Reshaping a minibinder against a Lahexavirus DUF2824 family protein

The starting design was a 94-residue minibinder that met its target, a DUF2824 family protein from Lahexavirus, with an N-terminal loop and three helices.

Target sequence: MYTFRKTTLSELKGDIDLEEVVTPLLTDDVNLEEVLTELERIPLISVTLGSGEALGFFLYEPVGSSVETHAFIPVCNRNRSMAILRAFRRYLTEGCGFERIYTTVTGDFSYIVRALRMIGFKQFFREDGIVSKNGTLYDLYHLEYIKE

Starting binder sequence: RRRRYYFFPLLYLVNPEYRRLRRLFMSIVDQFQRAARARGIDADDAKPLLFQAQGEVDPDEDDPYRFIRDRINRADLDPEVRELLQEVLDELEQ

Co-folded model of the target and the binder:
Amino acid sequence: MYTFRKTTLSELKGDIDLEEVVTPLLTDDVNLEEVLTELERIPLISVTLGSGEALGFFLYEPVGSSVETHAFIPVCNRNRSMAILRAFRRYLTEGCGFERIYTTVTGDFSYIVRALRMIGFKQFFREDGIVSKNGTLYDLYHLEYIKE
Amino acid sequence: RRRRYYFFPLLYLVNPEYRRLRRLFMSIVDQFQRAARARGIDADDAKPLLFQAQGEVDPDEDDPYRFIRDRINRADLDPEVRELLQEVLDELEQ
């Protein structure tokens, strides 16, 4: 059973290689140090299996009855991504009571787009070629899950 | 058409003005989605418009509500969708 709890970046450092999980998300207009500094200031939610170490964490930005979230899952736990994302969707809607979950995914993470669709997210918008990573342009996918 | 490059969560983390605007657009979408659902209005056509406007607005925009209203009025939206968006903007601006 996956467990979700509020945490801080400092608590995650022993369990997760932060450079590994953040670097692939960096665009050409931000750097790792800036992002890590700001991640220390905001609420994060970790995922664990039982009482074990953190398997990943989530950015957590509630607005009204909606929440924007973004997943940071190390490569070694990638094979659990769909199960983790499904459990987190349930945690946000059934546990926290949110009516809508919103996220974006860049085109170099197509496996996450597929996983989100398989667990009930709907892609409602795509912006072509607007995200630059190391000079390569990627599409930006906008997805949401609306609680029935 | 000119499009801004942006890092969807990380730019909004490191730049407070982008973060403020992001939260405004998310508030608009949240209230619009809930109100549209309650009235049986299809919200899907308006969401791309709102996220496109978010990408076009300057972070130092003096009047983000006017910017958004101008985009809504130019778009080919059903009258009931446009009216609901204006209502949501009216409530948030107050």

All structures and outcomes here were computed, so every statement about binding is a prediction from a modelled interface rather than a measurement. Binder residues are given by position, and a letter joined to a number, such as E68, always means a target residue.

The binder's loop lay against T27, T104 and I130. Helix 1 set leucines 10 and 13 and valine 14 on a largely hydrophobic patch that included L25, L26, V35 and L39. Helix 2 offered arginines to E61 and E68, and its aspartate 30 hydrogen-bonded to S65 and S66. Helix 3 placed phenylalanine 51 among Y102, F124, F125 and H142. Each step made three substitutions in the working design, the best found up to then, and was judged against it.

1. The variant with R to K at position 4, R to H at position 22 and F to M at position 51 was scored, and the predicted verdict was beneficial. Methionine 51 kept the phenylalanine's partners, Y102, F124, F125 and H142, and its flexible chain may have fitted among these rings more easily. Histidine 22 replaced a salt bridge to E68 with a hydrogen bond and packing, while position 4 lost a faint touch on I130. No substitution could be credited alone, and all three entered the working design.

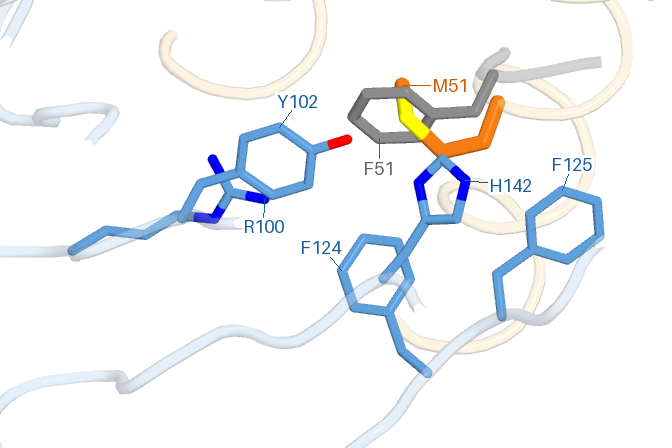
F to M at position 51 beside target Y102, F124, F125 and H142, with the old side chain gray, the new one orange and target residues blue. Throughout, dashed lines are the polar contacts of just the one model drawn; the description keeps to bonds found in a majority of the models.

2. Changing F to G at position 7, P to F at position 9 and Y to R at position 12 was predicted to have no real effect on binding. Position 7 only grazed L140, with or without its ring. Phenylalanine 9 reached beyond H70 to L59 and F72, and arginine 12 formed a salt bridge with E68 where tyrosine had packed and hydrogen-bonded. The added contacts brought no net gain, and the working design stood.

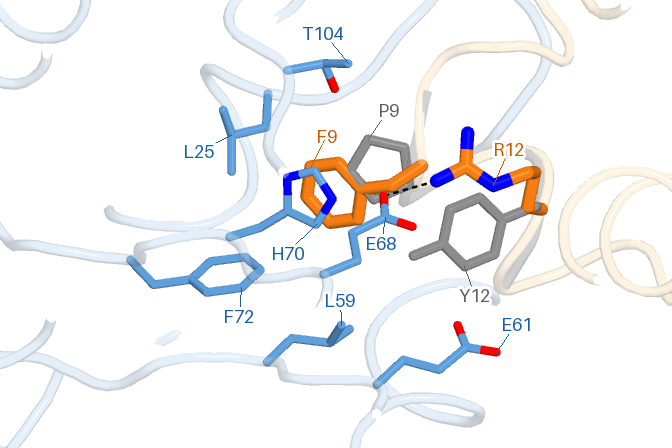
P to F at position 9 and Y to R at position 12, with target L59, E68, H70 and F72.

3. In this binder, R to L at position 1, H to N at position 22 and Q to M at position 33 did not appreciably alter predicted binding. Position 1 had no stable partner in either form. Asparagine 22 preserved the hydrogen bond to E68, suggesting that a neutral donor was enough there, and methionine 33 added R100 to its contact with I146. None was kept.

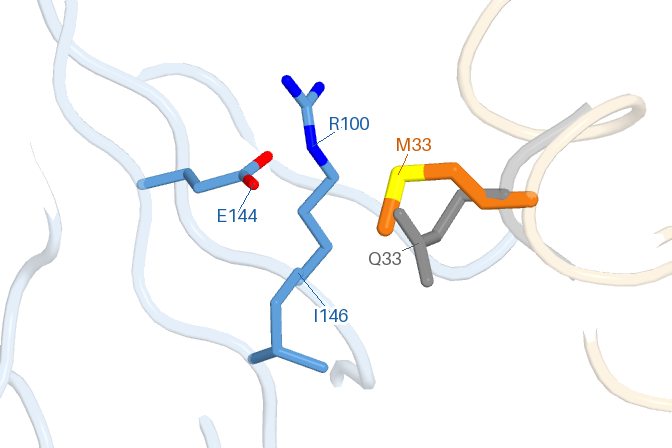
Q to M at position 33, near target R100 and I146.

4. According to the prediction, F to L at position 8, D to E at position 30 and Q to N at position 52 made the binder worse at holding the target. Aspartate 30 had hydrogen-bonded to the backbone and side chains of S65 and S66; glutamate retained the bonds to S65 but lost those to S66. The charge was the same, so the extra methylene probably spoiled the geometry. The shorter asparagine 52 also drew back from F125, and leucine 8 exchanged L140 for V131. The variant was dropped.

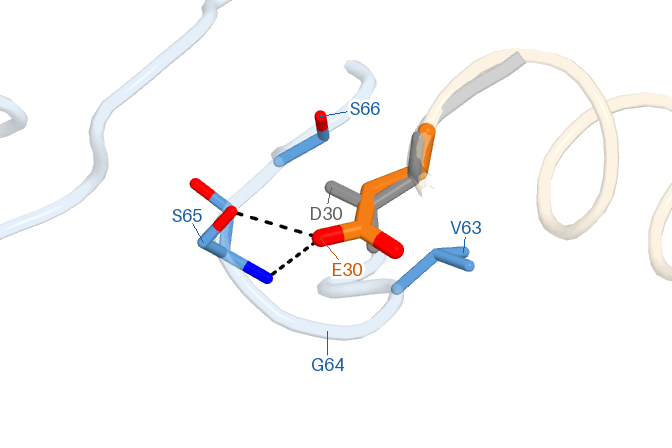
D to E at position 30, beside target G64, S65 and S66.

5. Scoring R to Q at position 1, V to K at position 14 and K to Q at position 47 gave a predicted verdict of detrimental. Valine 14 had nestled against V30, E34 and V35, and lysine gave that up for a salt bridge to E34. Glutamine 47 stayed on F124 but reduced a salt bridge with E144 to a hydrogen bond. Position 1 remained free, so the lost packing and charge pairing were the likelier causes. The working design was unchanged.

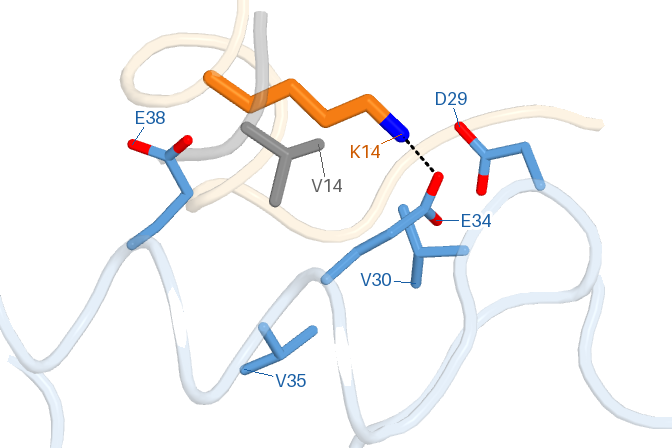
V to K at position 14, with target V30, E34 and V35.

6. Substituting L to M at position 10, L to V at position 11 and D to L at position 30 was predicted to weaken binding greatly. Leucine 30 still lay on G64 and S66, but a hydrocarbon side chain cannot accept hydrogen bonds, and the network with the serines vanished. Leaving those polar groups covered but unpaired was plausibly the main cost. Methionine 10 also traded L26 for F72, and position 11 moved from V30 to T27. All three were discarded.

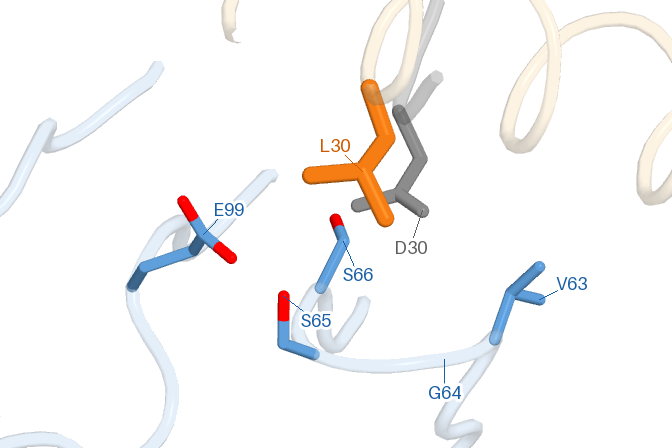
D to L at position 30, beside target G64, S65, S66 and E99.

7. In this binder, Y to N at position 5, F to G at position 7 and L to S at position 11 left predicted binding about the same. The rings at positions 5 and 7 had only brushed the target, so there was apparently little to lose. Asparagine 5 lay loosely by D29, and serine 11 replaced packing on V30 with a hydrogen bond to D29. The set was not adopted.

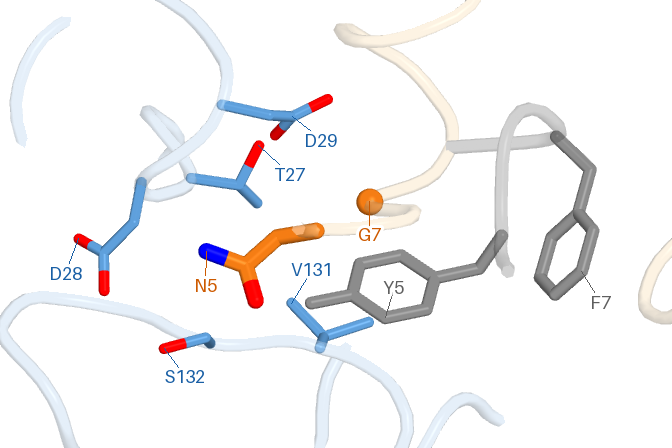
Y to N at position 5 and F to G at position 7 near target T27, D29 and V131, with the old binder laid onto the new pose.

8. By the prediction, L to H at position 13, R to A at position 23 and S to L at position 27 made the binder no better or worse at holding the target. Histidine 13 left L39, stayed on L59 and hydrogen-bonded to E68 and H70. Arginine 23 had been only marginally in contact with E61 in the working design, and leucine 27 now rested on V63. Helix 1 lost contacts with V35 and H70 at other positions, perhaps offsetting the gains. Nothing was carried forward.

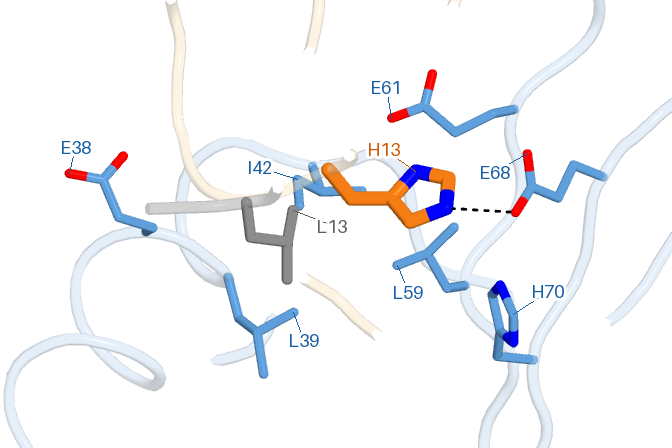
L to H at position 13, among target L39, L59, E68 and H70.

9. The variant with M to Y at position 26, K to R at position 47 and M to L at position 51 was scored, and the predicted verdict was strongly detrimental. Tyrosine 26 kept V63 and Y102 and gained hydrogen bonds to the backbone of V67 and E68. However, the unchanged aspartate 30 lost its hold on G64 and S65, as though the ring one turn away had displaced it. Leucine 51 no longer reached Y102 or H142, and arginine 47 still paired with E144 but sat near the like-charged R100. The working design stood.

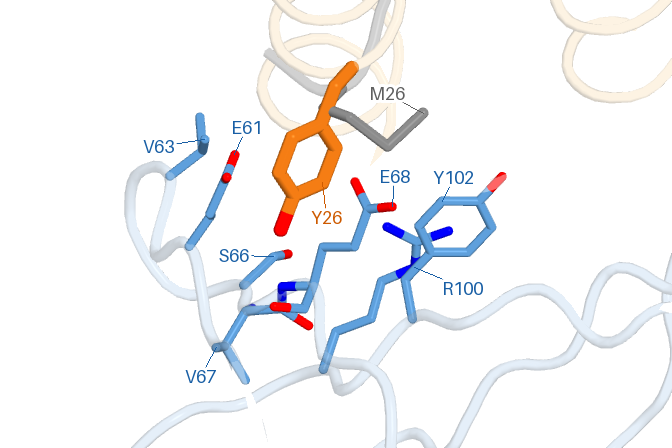
M to Y at position 26, with target V63, S66, V67, E68 and Y102.

10. Changing V to Y at position 14, H to K at position 22 and M to R at position 51 was predicted to weaken binding. Lysine 22 formed salt bridges with E61 and E68, and arginine 51 paired with E127 and hydrogen-bonded to H142. Yet position 51 lost Y102 and F124, and tyrosine 14 lost E34 and V35. As in step 5, new charge pairs seemed a poor exchange for close packing. The variant was set aside.

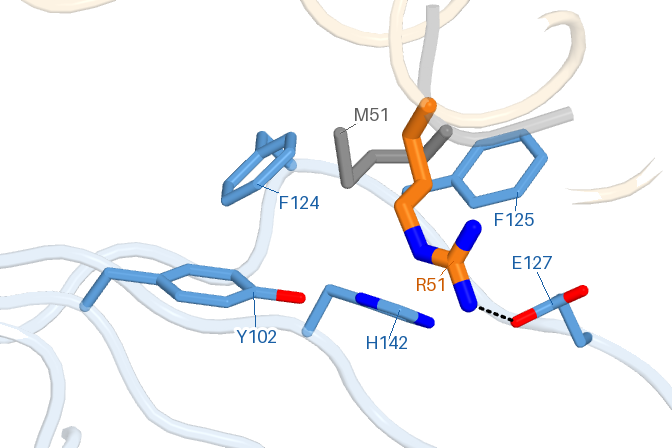
M to R at position 51, with target Y102, F124, F125, E127 and H142.

11. In this binder, R to K at position 3, Y to N at position 5 and V to I at position 29 did not noticeably alter predicted binding. Position 3 lost its salt bridge to D29, which suggested that this pair near the chain's end was worth little. Asparagine 5 settled against I130, and position 29 still only skimmed R100. None was retained.

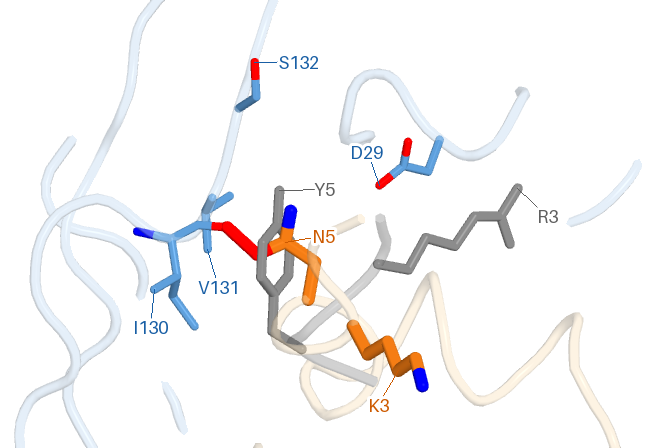
Y to N at position 5 and R to K at position 3, near target D29 and I130.

12. According to the prediction, R to N at position 3, F to H at position 8 and P to L at position 9 left the binder's hold on the target much as it was. Position 3 again released D29, and leucine 9 lay on H70 as proline had. Histidine 8 left T27 and L140 to touch T104 and hydrogen-bond to E68, while tyrosine 12 lost its own bond to E68. The loop seemed able to rearrange at little net cost, and the working design stayed.

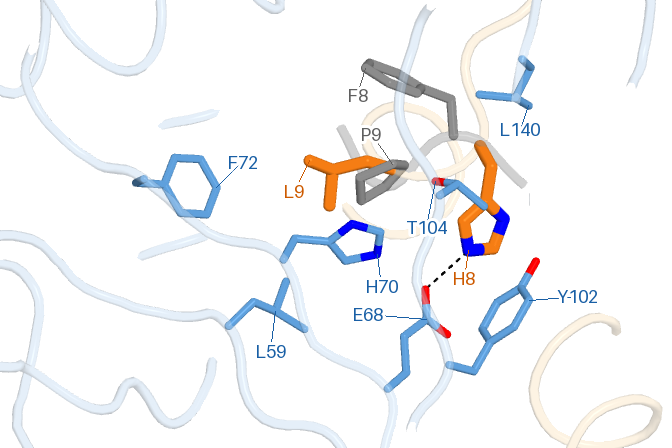
F to H at position 8 and P to L at position 9, with target E68, H70, T104 and L140.

13. Scoring F to G at position 7, F to N at position 8 and Y to R at position 12 returned a predicted verdict of inconsequential. Asparagine 8 hydrogen-bonded to T27 in place of the ring's packing, and arginine 12 paired with E61 and E68. The loop's phenylalanines thus looked dispensable, although the new salt bridges could have masked a loss. The set was not kept.

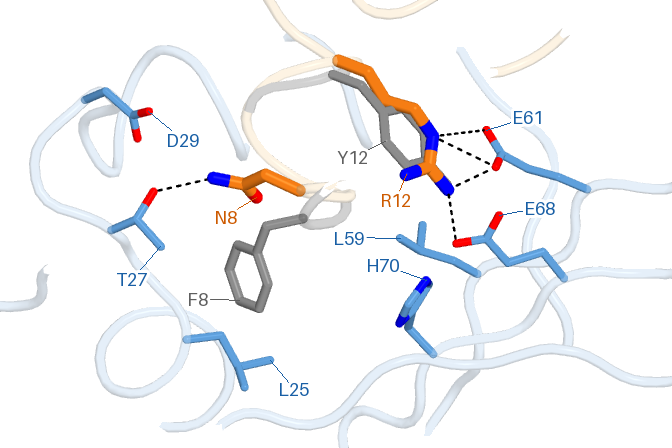
Y to R at position 12 and F to N at position 8, with target T27, E61 and E68.

14. Substituting P to E at position 9, L to Y at position 13 and S to M at position 27 was predicted to have little effect on binding. Glutamate 9 remained on H70 and added a hydrogen bond to T104. Tyrosine 13 exchanged L39 for I42 and E61 while keeping L59, and methionine 27 met V63. These sites evidently had room for larger side chains, but filling it brought no clear benefit. The working design stood.

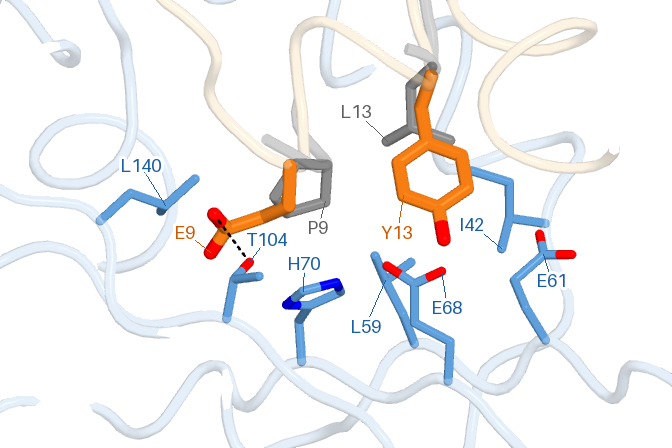
L to Y at position 13 and P to E at position 9, with target I42, L59, E61, H70 and T104.

15. In this binder, F to G at position 7, Y to R at position 12 and Q to R at position 52 left predicted binding essentially unaltered. Glycine 7 made no lasting contact, and arginine 12 once more paired with E61 and E68 without a net gain. Arginine 52 lay on F125 as glutamine had, consistent with that contact needing reach more than a particular end group. None was adopted.

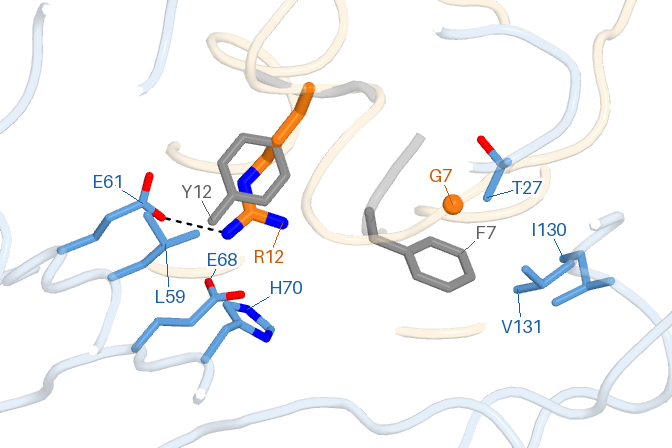
Y to R at position 12 and F to G at position 7, with target T27, E61 and E68.

16. According to the prediction, Y to N at position 5, F to G at position 7 and F to T at position 8 made the binder better at holding the target. Where tyrosine had barely reached I130, asparagine 5 lay against T27 and D29 and hydrogen-bonded to D29 and the backbone of S132, while its own backbone bonded to that of I130. Threonine 8 kept T27 and swapped L140 for V131, glycine 7 stayed peripheral, and positions 2 and 4 gained I130 and L137. The same substitutions at 5 and 7 had brought no gain in step 7, in different company, so the combination probably let the loop settle closer. All three joined the working design.

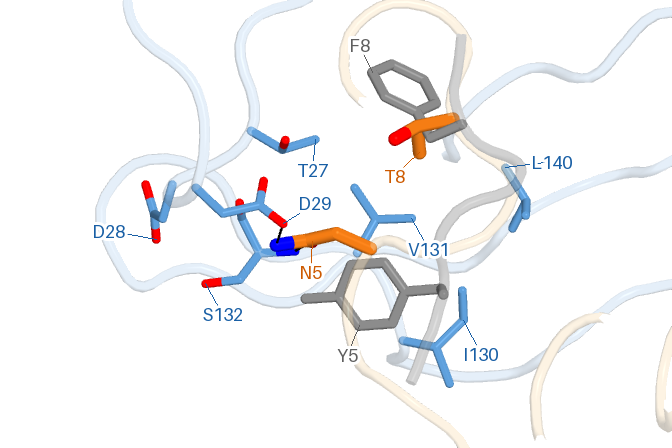
Y to N at position 5 and F to T at position 8, with target T27, D29, I130, V131 and S132.

17. The variant with R to W at position 2, R to Q at position 23 and V to H at position 29 was scored, and the predicted verdict was detrimental. Arginine 2 had paired with E127 and rested on I130, whereas tryptophan found no stable partner, and positions 4 and 5 lost contacts too. Glutamine 23 gave up a salt bridge to E61, and histidine 29 moved onto R100. Since arginine 23 had been removed without net cost in step 8, loosening of the loop was the likelier explanation. The variant was dropped.

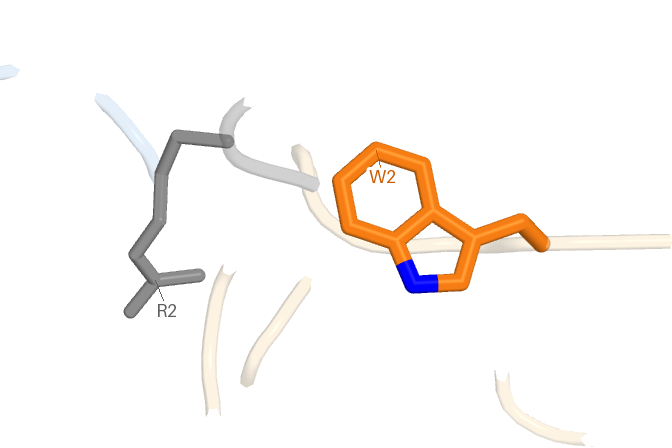
R to W at position 2, with the old binder laid onto the new pose and no target residue near enough to draw.

18. Changing T to Y at position 8, L to F at position 10 and M to F at position 51 was predicted to weaken binding. Tyrosine 8 hydrogen-bonded to K133 and the backbone of L25, phenylalanine 10 extended to V22, V30 and F72, and position 51 kept the same partners. These richer local contacts did not explain the decline. Position 2 lost I130 and position 4 lost S132 and L137, so the added bulk may have unseated the loop. None was kept.

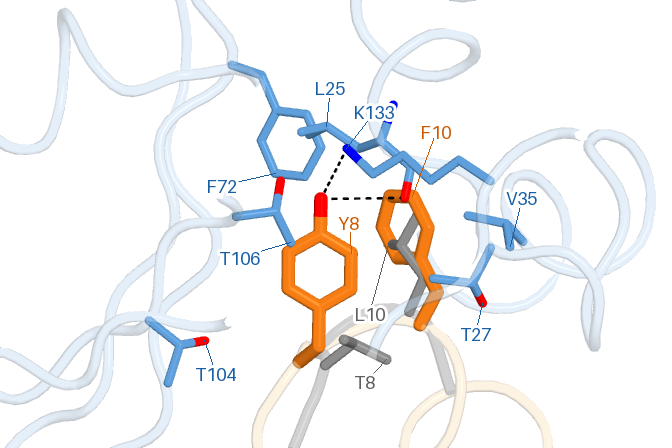
L to F at position 10 and T to Y at position 8, with target L25, T27, V35, F72 and K133.

The best design overall was that of step 16, which had a confidently modelled interface and was predicted to bind far better than the start. It carried lysine 4, histidine 22 and methionine 51 from step 1, together with asparagine 5, glycine 7 and threonine 8.

Final binder sequence: RRRKNYGTPLLYLVNPEYRRLHRLFMSIVDQFQRAARARGIDADDAKPLLMQAQGEVDPDEDDPYRFIRDRINRADLDPEVRELLQEVLDELEQ

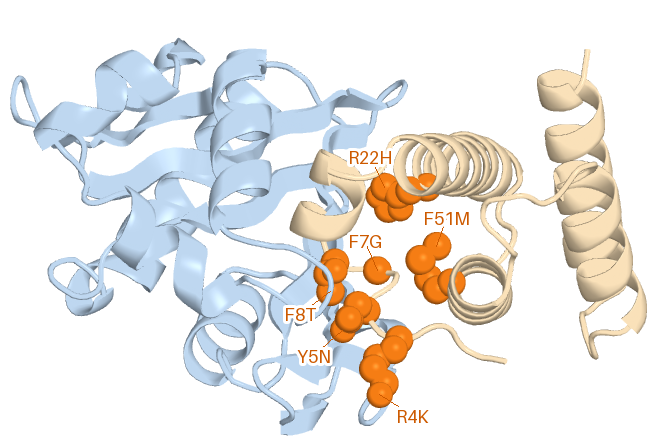
The whole final complex, with the target pale blue, the binder pale orange and the side chains that differ from the start as orange spheres.

What this target wanted had to be inferred from grouped substitutions. The predictions favored aspartate at position 30, a short hydrogen-bond acceptor matched to S65 and S66, with flexible methionine nearby at 26. They favored methionine at 51 among Y102, F124, F125 and H142, lysine at 47 opposite E144, and aliphatic leucine 10 and valine 14 on the patch around V35. In the loop they favored small residues at 5, 7 and 8 in combination, with asparagine 5 bonding to D29 and arginine 2 reaching E127. A neutral donor to E68 served at 22, and positions 9, 12, 13 and 27 tolerated variety. The predictions argued against lengthening aspartate 30 or making it nonpolar, placing large rings at 10, 14 or 26, and trading hydrophobic packing for salt bridges.